User: The target is a bacterial KTSC domain-containing protein: MEQYANLNGHSGVMRYEISEDAIEIIFNDRSTYLYNAEKPGVKAVAEMQRLARIGMGLETYIQRHVRSDYFRKIR
The starting binder is an antibody Fv: VH: QVQLVQSGAEVKKPGASVKVSCKASGYIFTKFGIHWVRQAPGQGLEWMGRISIRSGDTKYAPRLQDRVTMTRDTSTSTVYMELSSLRSEDTAVYYCARYMLFSLDYWGQGTTVTVSS VL: DVVMTQSPLSLPVTLGQPASISCKSSQSLLYHLEIYLFNWFQQRPGQSPRRLIYWASLRDSGVPDRFSGSGSGTDFTLKISRVEAEDVGVYYCMQSLQAPYTFGQGTRLEIK

Backbone model:
């Protein structure tokens, strides 16, 4: 798991883990979600991976373009 | 941060085999596949095949399928590419590259293999 | 196999001027919706390839914004808005839609 930089200081994203076709995200309430090529699809996953590495805009992107279209809630 | 560090240069005779290693660091090794690409002197790039690190499944270029084998060792975060029955036209720089989202995002430094009589 | 054809193969450019490299595939590289599995790589002298562009138009992290990719179907273009000395090298297109992955012949960019 990588630490999310949270450059704006307002995101609830804490950590993330990138794989070749997915991203796993841990939020500050300890909830954990897996996003992959099936849900929400590879275009969204690629953008989420890019924003995760940048350290800002990831949660806003999720709220606007992904919403609840995760593949699995892990916890 | 992400690094792919390959084994050193090799000089081989025709008919021999070569095994090139590619050690990954800076990411979770089992989460990304590895592809191999070679480049003959003064030439372009040729895709050789790929290995899924998670499953060990392989896919090889048809031109090389009978001579190439790719394996991985998850305990050392290392991928191996072995090319057998070497010919002079196999003289090339061999690269490993990390697979991500239908592309090759990070490349090793390359391993020169020279096949000469 | 998908054939990738680059033009030009040699591209002398004056520093600070734009450059454009074309690549055509023998078949459509459309994967899904408007996603094309088409890539641009840069190889500086003596170095391994470096990814510049993936999915035809997405710039890789750390790649200067003077590099841009465009195109669809079978026709793709790499543009450099203002060529710098560090841009010298060979540029390769690659399709990653189907195995075996195939590359263009390369375009050698040189400062004239």
């Amino acid at each position: 798991m990588e630490q999310y930089a949270n450059l704006n200081g307002h995101s609830g994203v804490m950590r993330y883990e990138i794989s070749e076709d997915a991203i796993e995200i841990i939020f500050n309430d300890r909830s954990t979600y897996l996003y992959n090529a099936e849900k929400p699809g590879v275009k969204a996953v690629a953008e989420m991976q890019r924003l995760a590495r940048i350290g800002m805009g990831l949660e806003t992107y999720i709220q606007r373009h992904v919403r609840s279209d995760y593949f699995r809630k892990i916890r | 941060q992400v690094q792919l560090v390959q084994s050193g240069a090799e000089v081989k005779k025709p008919g021999a085999s070569v095994k090139v290693s590619c050690k990954a660091s800076g990411y979770i090794f089992t989460k990304f596949g590895i592809h191999w690409v070679r480049q003959a002197p003064g030439q372009g790039l040729e895709w050789m095949g790929r290995i899924s690190i998670r499953s060990g499944d392989t896919k090889y270029a048809p031109r090389l399928q009978d001579r190439v084998t790719m394996t991985r060792d998850t305990s050392t975060s290392t991928v191996y590419m072995e090319l057998s029955s070497l010919r002079s036209e196999d003289t090339a720089v061999y690269y490993c590259a990390r697979y991500m989202l239908f592309s090759l995002d990070y490349w090793g430094q390359g391993t020169t293999v020279t096949v000469s009589s | 196999d998908v054939v990738m054809t680059q033009s030009p193969l040699s591209l002398p450019v004056t520093l600070g001027q734009p450059a454009s490299i074309s690549c055509k595939s023998s078949q459509s590289l459309l994967y899904h919706l408007e996603i094309y599995l088409f890539n641009w790589f840069q190889q500086r002298p003596g170095q391994s390839p470096r990814r510049l562009i993936y999915w035809a138009s997405l710039r890789d992290s750390g790649v200067p914004d003077r590099f841009s990719g465009s195109g669809s179907g079978t026709d793709f273009t790499l543009k450099i808005s203002r060529v710098e000395a560090e841009d010298v090298g060979v540029y390769y297109c690659m399709q990653s839609l189907q195995a075996p992955y195939t590359f263009g012949q390369g375009t050698r960019l040189e400062i004239k």
Where do they meet?

Model: Every structure here is computed rather than measured, as is every gain, loss or tie. Binder residues carry H: or L: for heavy or light chain and are numbered sequentially along each; target residues have no prefix.

CDR-H1 lies against the target's strand residues Glu17, Ile18 and Ser19, and joins CDR-H3 around Glu20 in the following loop. CDR-H3 and CDR-L2 also meet a helical patch formed by Val42, Lys43 and Ala46.

User: Is L:p.Trp55Tyr likely to be harmful to binding?

Model: Yes, likely very harmful. L:Trp55 rests against Val42, Lys43 and Ala46, and with tyrosine no reliable binding pose emerges. The smaller, more polar ring may cover this patch too poorly. The starting design remains the current lead.

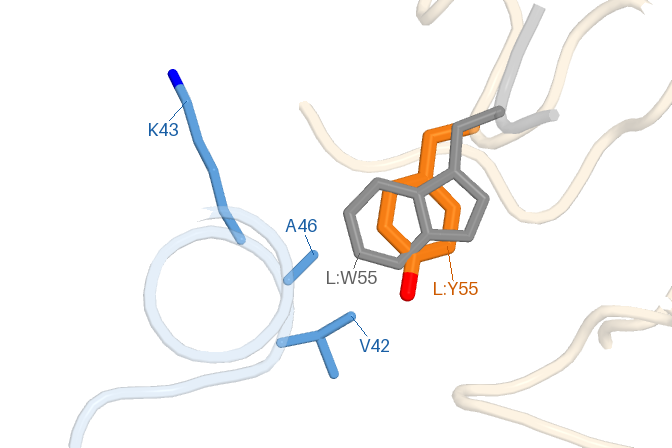
L:p.Trp55Tyr beside Val42, Lys43 and Ala46, with the old side chain gray, the new one orange and target residues blue. Only one of the repeated predictions is pictured each time, with dashes for its possible hydrogen bonds; the text counts only contacts that most of the models share.

User: Relative to the current lead, would H:p.Lys31Leu be expected to raise or lower binding?

Model: Lower it sharply, most likely. H:Lys31 lies along Glu17 and Ser19, and its backbone hydrogen-bonds to that of Glu20. The leucine variant cannot be placed with confidence, perhaps because a branched hydrocarbon suits these polar neighbours badly. Lysine stays.

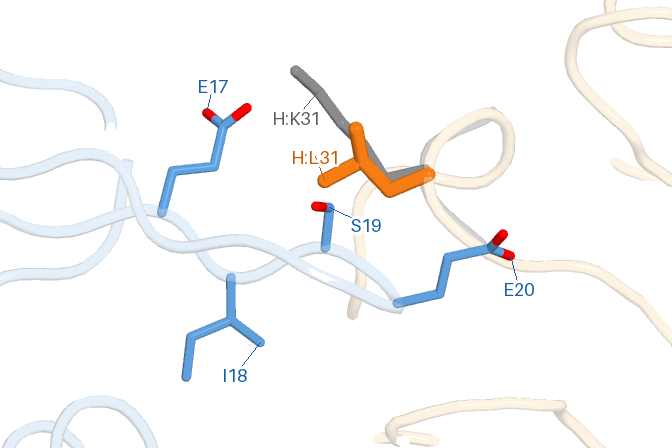
H:p.Lys31Leu overlaid on the earlier pose, by Glu17, Ile18, Ser19 and Glu20.

User: Assuming a variant with H:p.Phe32Met and H:p.Gly33Tyr were built, would it beat the current lead?

Model: Probably not; it would fall far short. H:Phe32 sits against Ile18, Ser19 and Glu20, while the H:Gly33 backbone hydrogen-bonds to Glu20. The variant has no dependable pose and is dropped. Losing the flat ring or crowding Glu20 could each be responsible.

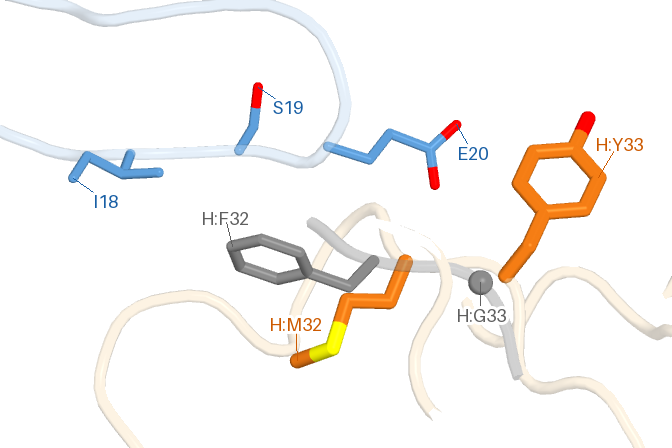
H:p.Phe32Met and H:p.Gly33Tyr overlaid on the earlier pose, by Ile18, Ser19 and Glu20.

User: Rate H:p.Lys31Asn with H:p.Met100Asn as a change to binding.

Model: Very harmful, most likely, so the pair is set aside. In the current lead, H:Lys31 meets Glu17, Ser19 and Glu20, whereas H:Met100 only grazes Ile18, Glu20, Gln49 and Arg53. There is no trustworthy new pose to compare, and this step alone cannot separate the swaps.

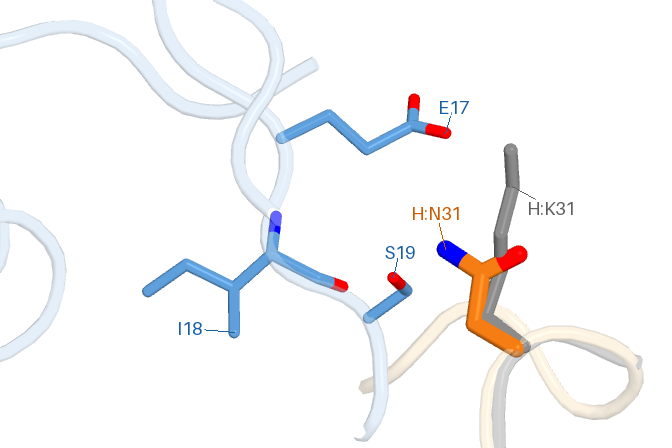
H:p.Lys31Asn overlaid on the earlier pose, by Glu17, Ile18 and Ser19.

User: Is H:p.Asp105Tyr with L:p.Tyr31Met predicted to weaken binding?

Model: No, predicted binding looks about the same. Neither residue at H:105 keeps steady contact with the target. L:Tyr31 only brushes Val42, while the flexible L:Met31 settles against Val42, Lys43 and Ala46.

The pose also shifts. H:Arg54 gains a salt bridge to Asp21, H:Phe102 reaches Ala46 and L:His32 reaches Lys43. But H:Ile28 leaves Glu17, H:Phe32 leaves Glu20, and H:Leu101 loses its backbone hydrogen bond with Glu20. Gains and losses seem to cancel, and the current lead stands.

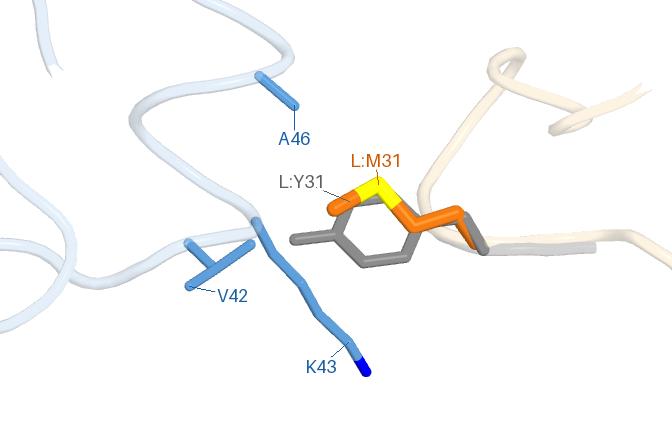
L:p.Tyr31Met by Val42, Lys43 and Ala46, with the old binder overlaid on the new pose.

User: Is H:p.Lys31Asn alone likely to be harmful?

Model: No, likely beneficial by a large margin, and it becomes the current lead. Like lysine, asparagine touches Ser19 and bonds backbone to backbone with Glu20. Where lysine simply lay against Glu17, though, it hydrogen-bonds to Glu17 and to the Ile18 backbone. A short amide, able to both donate and accept hydrogen bonds, seems well matched to this strand. This also points to H:p.Met100Asn as the damaging half of the earlier pair.

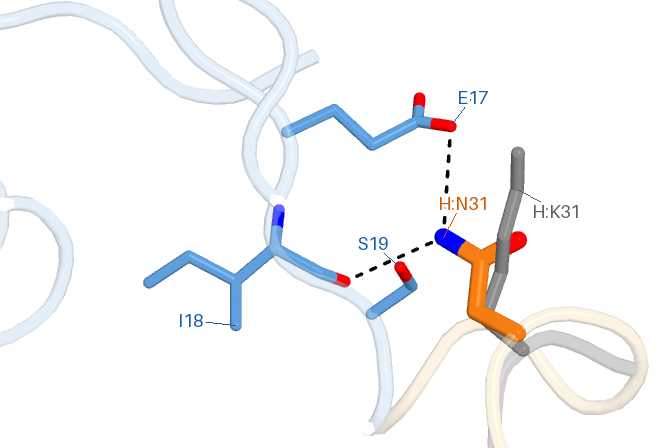
H:p.Lys31Asn beside Glu17, Ile18 and Ser19.

User: Would H:p.Tyr99Asp be expected to raise or lower binding against this lead?

Model: Lower it greatly, most likely. H:Tyr99 leans on Glu20, and with aspartate no convincing complex is predicted. Repulsion between neighbouring negative charges is a plausible cause. The swap is not kept.

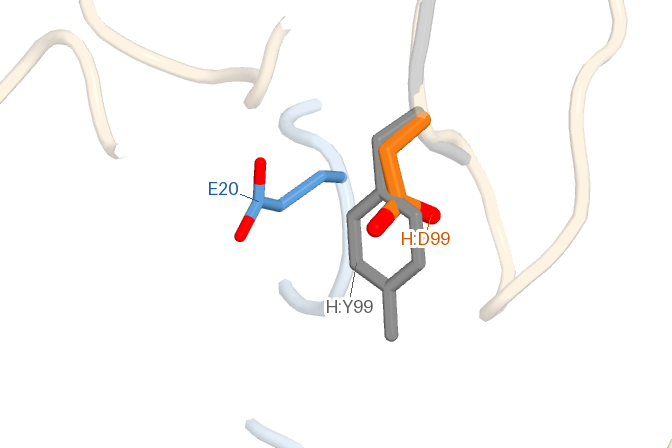
H:p.Tyr99Asp overlaid on the earlier pose, by Glu20.

User: If H:p.Ile28Thr with L:p.Leu33Asp were built, would it beat the current lead?

Model: Probably not; they'd be about even, so neither swap is adopted. H:Thr28 replaces isoleucine's packing against Glu17 with a hydrogen bond. L:Leu33 has no lasting contact, and L:Asp33 only skims Lys43. The new bond may do little more than replace one with water.

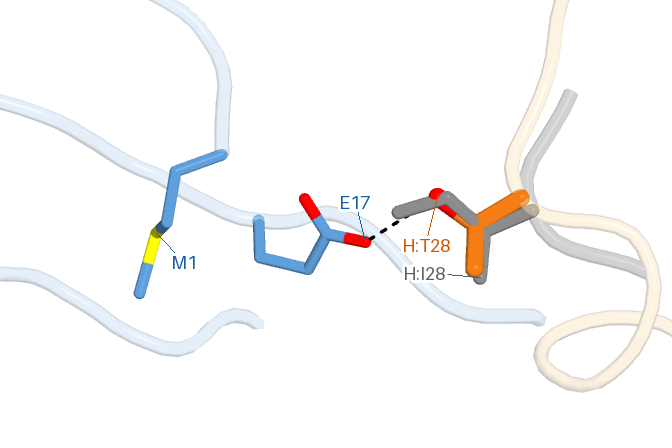
H:p.Ile28Thr beside Met1 and Glu17.

User: Rate H:p.Ile28Val for its effect on binding.

Model: Neutral, most likely. Valine is one carbon smaller and hardly reaches Glu17, which suggests that isoleucine's contact there contributes little. The current lead keeps H:Ile28.

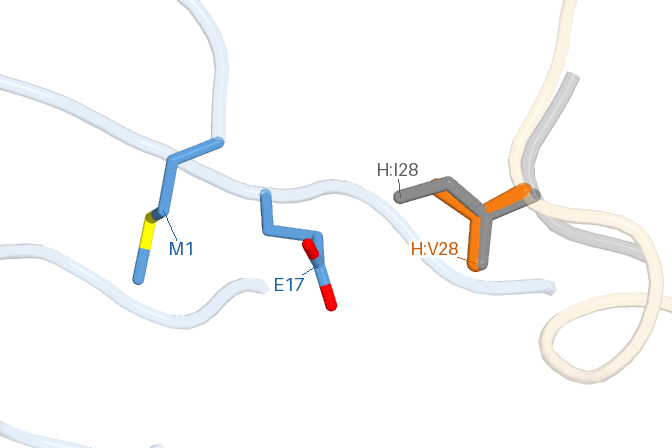
H:p.Ile28Val beside Met1 and Glu17.

User: Is H:p.Gly33Asn expected to weaken binding?

Model: Yes, it is predicted to, severely. Glycine offers its backbone to Glu20 for a hydrogen bond, and with asparagine the binder's placement becomes uncertain. A side chain here may obstruct that close approach or distort the loop. Glycine stays.

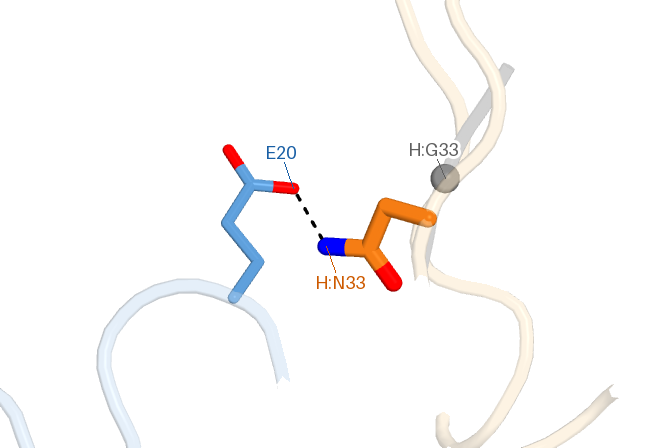
H:p.Gly33Asn beside Glu20.

User: Is H:p.Met100Leu with H:p.Leu101Tyr likely to be harmful?

Model: Yes, likely very harmful. In the current lead, H:Met100 rests on Glu20, while H:Leu101 bonds backbone to backbone with Glu20 and touches Ala46. The variant finds no reliable pose and is discarded. Branching at H:100 or a bulky ring at H:101 could upset the fit, but neither is tested alone.

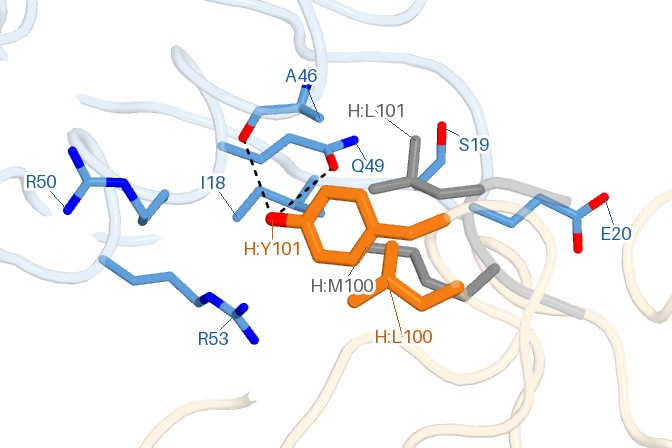
H:p.Met100Leu and H:p.Leu101Tyr amid target residues including Glu20, Ala46 and Gln49.

User: Would H:p.Tyr99Phe with L:p.Leu33Asp be expected to raise or lower binding?

Model: Raise it, most likely, and both swaps enter the current lead. H:Phe99 lies against Glu20 as tyrosine did, minus the hydroxyl. L:Asp33 brings a negative charge just within reach of Lys43, where leucine made no steady contact. Its earlier tie alongside H:p.Ile28Thr hints that phenylalanine matters, but neither swap is isolated, and the contacts do not clearly explain the gain.

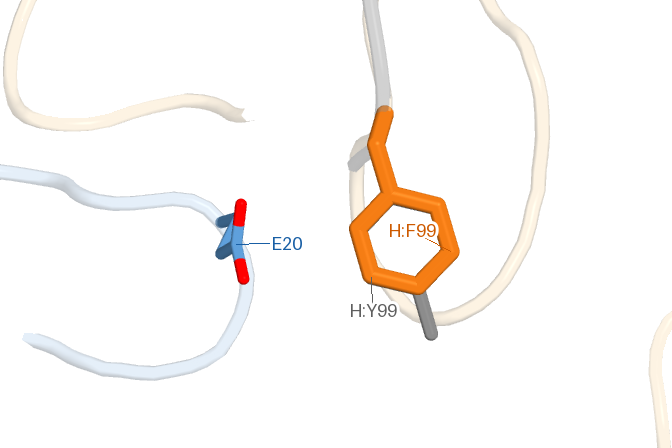
H:p.Tyr99Phe beside Glu20.

User: Assuming H:p.Phe32Arg with H:p.Gly33Ala were built, would it beat the current lead?

Model: Probably not; it would fall far behind. No credible pose replaces the one in which H:Phe32 covers Ile18, Ser19 and Glu20 and H:Gly33 bonds to Glu20. Arginine may be a poor substitute for the ring despite the nearby acid, or even alanine's methyl may be too much. Both original residues stay.

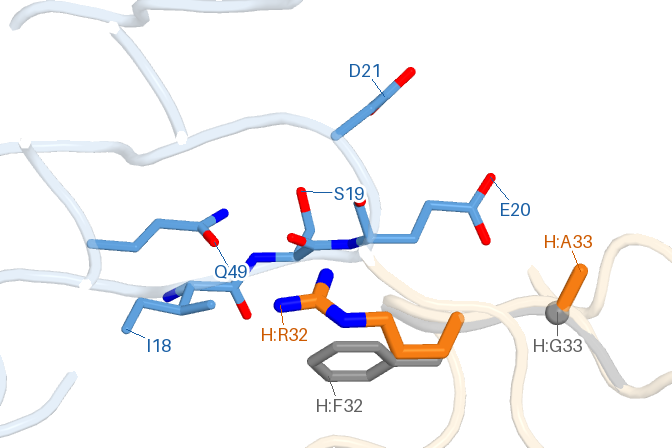
H:p.Phe32Arg and H:p.Gly33Ala overlaid on the earlier pose, by Ile18, Ser19, Glu20, Asp21 and Gln49.

User: Rate H:p.Phe99Tyr together with H:p.Met100Asn.

Model: Very harmful to binding, most likely, and the current lead holds. H:Phe99 and H:Met100 both press against Glu20, and the variant's contacts cannot be assigned with confidence. Tyrosine supports a pose in earlier designs, so suspicion again falls mainly on trading nonpolar methionine for the shorter, polar asparagine.

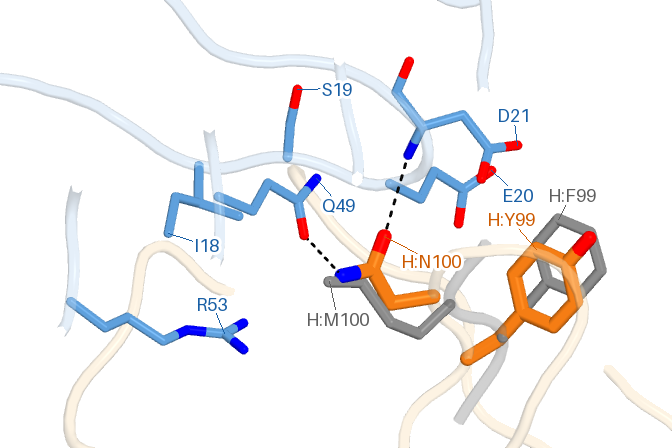
H:p.Phe99Tyr and H:p.Met100Asn amid target residues including Glu20, Asp21, Gln49 and Arg53.

User: Is the reversal H:p.Asn31Lys predicted to weaken binding?

Model: Yes, it is expected to, so asparagine stays. Lysine keeps the Ser19 contact and the Glu20 backbone bond, and here it even forms a salt bridge with Glu17. It gives up asparagine's hydrogen bonds to Glu17 and the Ile18 backbone, however. At this position, well-placed hydrogen bonds appear to outweigh an opposite charge.

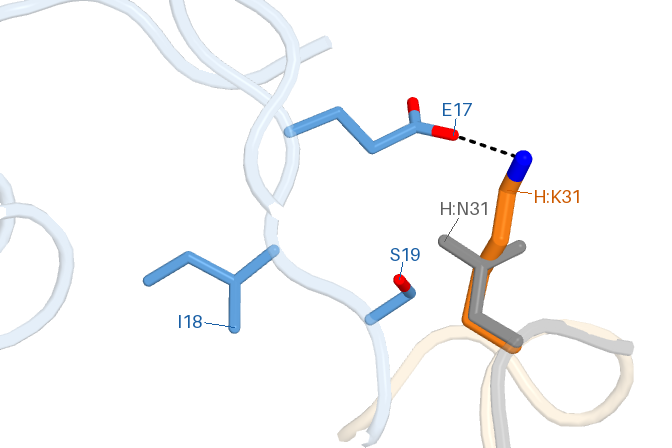
H:p.Asn31Lys beside Glu17, Ile18 and Ser19.

User: Is H:p.Phe99Lys with L:p.His32Lys likely to be harmful?

Model: No, likely beneficial, and the variant becomes the current lead. H:Lys99 preserves phenylalanine's contact with Glu20 and adds a salt bridge to it. Neither histidine nor lysine at L:32 holds a steady contact. The salt bridge is the likelier explanation and fits aspartate's poor showing at H:99, although the paired swaps leave the credit unsettled.

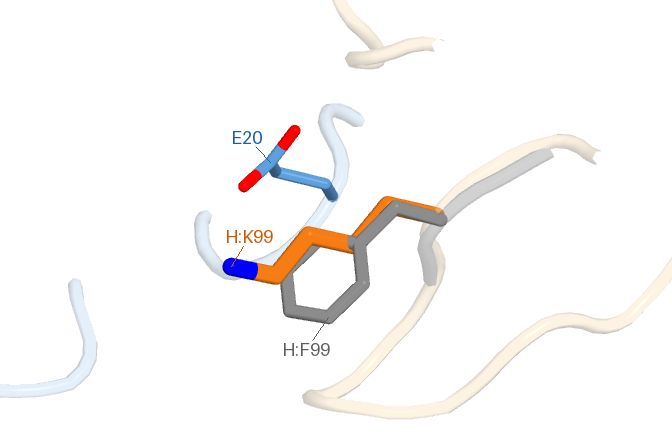
H:p.Phe99Lys beside Glu20.

User: Relative to this lead, would L:p.Asp33Glu be expected to raise or lower binding?

Model: Neither; it would likely leave binding about unchanged. Aspartate only grazes Lys43. The longer glutamate lies against Gly41 and Lys43, hydrogen-bonds to the backbones of Val42 and Lys43, and bonds to Lys43 through its own backbone. These contacts do not explain a tie, though the cost of immobilizing a flexible charged side chain and stripping away its water may offset them. L:Asp33 stays.

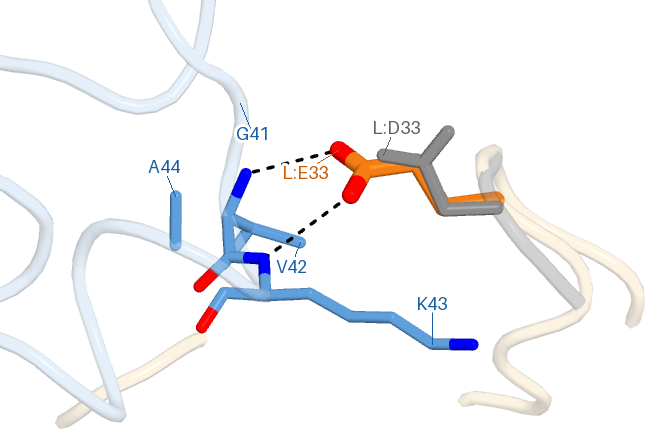
L:p.Asp33Glu beside Gly41, Val42, Lys43 and Ala44.

User: If H:p.Met100Asn with H:p.Phe102Leu were built, would it beat the current lead?

Model: Probably not; it would fall short, so neither swap is kept. H:Met100 rests on Glu20, whereas H:Asn100 hydrogen-bonds to Gln49 and the Asp21 backbone. H:Phe102 covers Ala37 and Val42, whereas H:Leu102 keeps Val42, loses Ala37 and meets Asp21, bonding to it through its own backbone.

Nearby, H:Lys99 gains a salt bridge with Asp21, and H:Leu101 trades its backbone bond with Glu20 for one to Asp21. The new polar contacts apparently fail to repay the lost packing and the looser hold on Glu20.

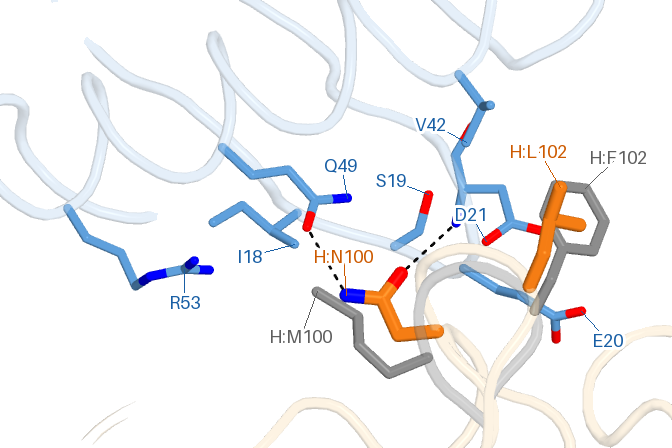
H:p.Met100Asn and H:p.Phe102Leu amid target residues including Glu20, Asp21, Val42 and Gln49.

User: Which design comes out best overall?

Model: The best in these predictions is: VH: QVQLVQSGAEVKKPGASVKVSCKASGYIFTNFGIHWVRQAPGQGLEWMGRISIRSGDTKYAPRLQDRVTMTRDTSTSTVYMELSSLRSEDTAVYYCARKMLFSLDYWGQGTTVTVSS VL: DVVMTQSPLSLPVTLGQPASISCKSSQSLLYKDEIYLFNWFQQRPGQSPRRLIYWASLRDSGVPDRFSGSGSGTDFTLKISRVEAEDVGVYYCMQSLQAPYTFGQGTRLEIK

It differs from the start by H:p.Lys31Asn, H:p.Tyr99Lys, L:p.His32Lys and L:p.Leu33Asp. Its interface is modelled with confidence, and its predicted binding is far better than the starting design's.

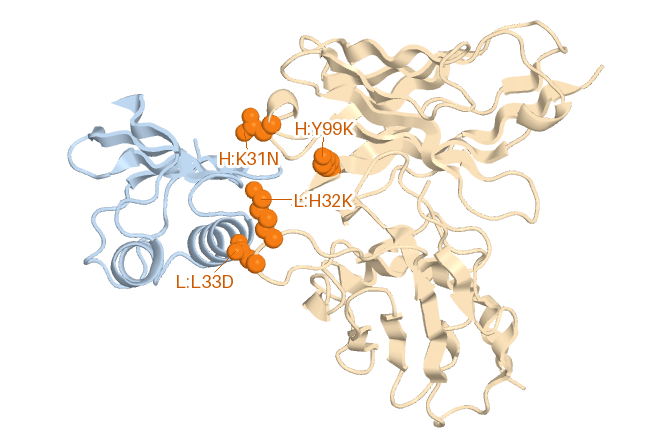
The whole final complex, with the target pale blue, the binder pale orange and side chains that differ from the start as orange spheres.

User: What does this target want from a binder?

Model: The predictions favor an interface centred on Glu20, held by the backbones of H:Asn31, H:Gly33 and H:Leu101 and flanked by H:Phe32 and H:Met100. At H:31 they favor a short amide that bonds to Glu17 and the Ile18 backbone, the only gain traced to a single swap. At H:99 they lean toward a long, positive side chain that reaches Glu20, with aromatic rings tolerated.

Around Val42, Lys43 and Ala46, they favor broad, largely nonpolar cover from L:Trp55, joined in the best design by H:Leu101, H:Phe102, L:Tyr31 and L:Ile35. H:28 and L:33 are more forgiving, and added hydrogen bonds there bring no clear predicted gain.

They argue against aspartate at H:99, leucine or lysine at H:31, tyrosine at L:55 and a side chain at H:33. Replacing the nonpolar residues at H:32 or H:100 to H:102 also looks risky, especially with asparagine at H:100, though that evidence comes from paired swaps.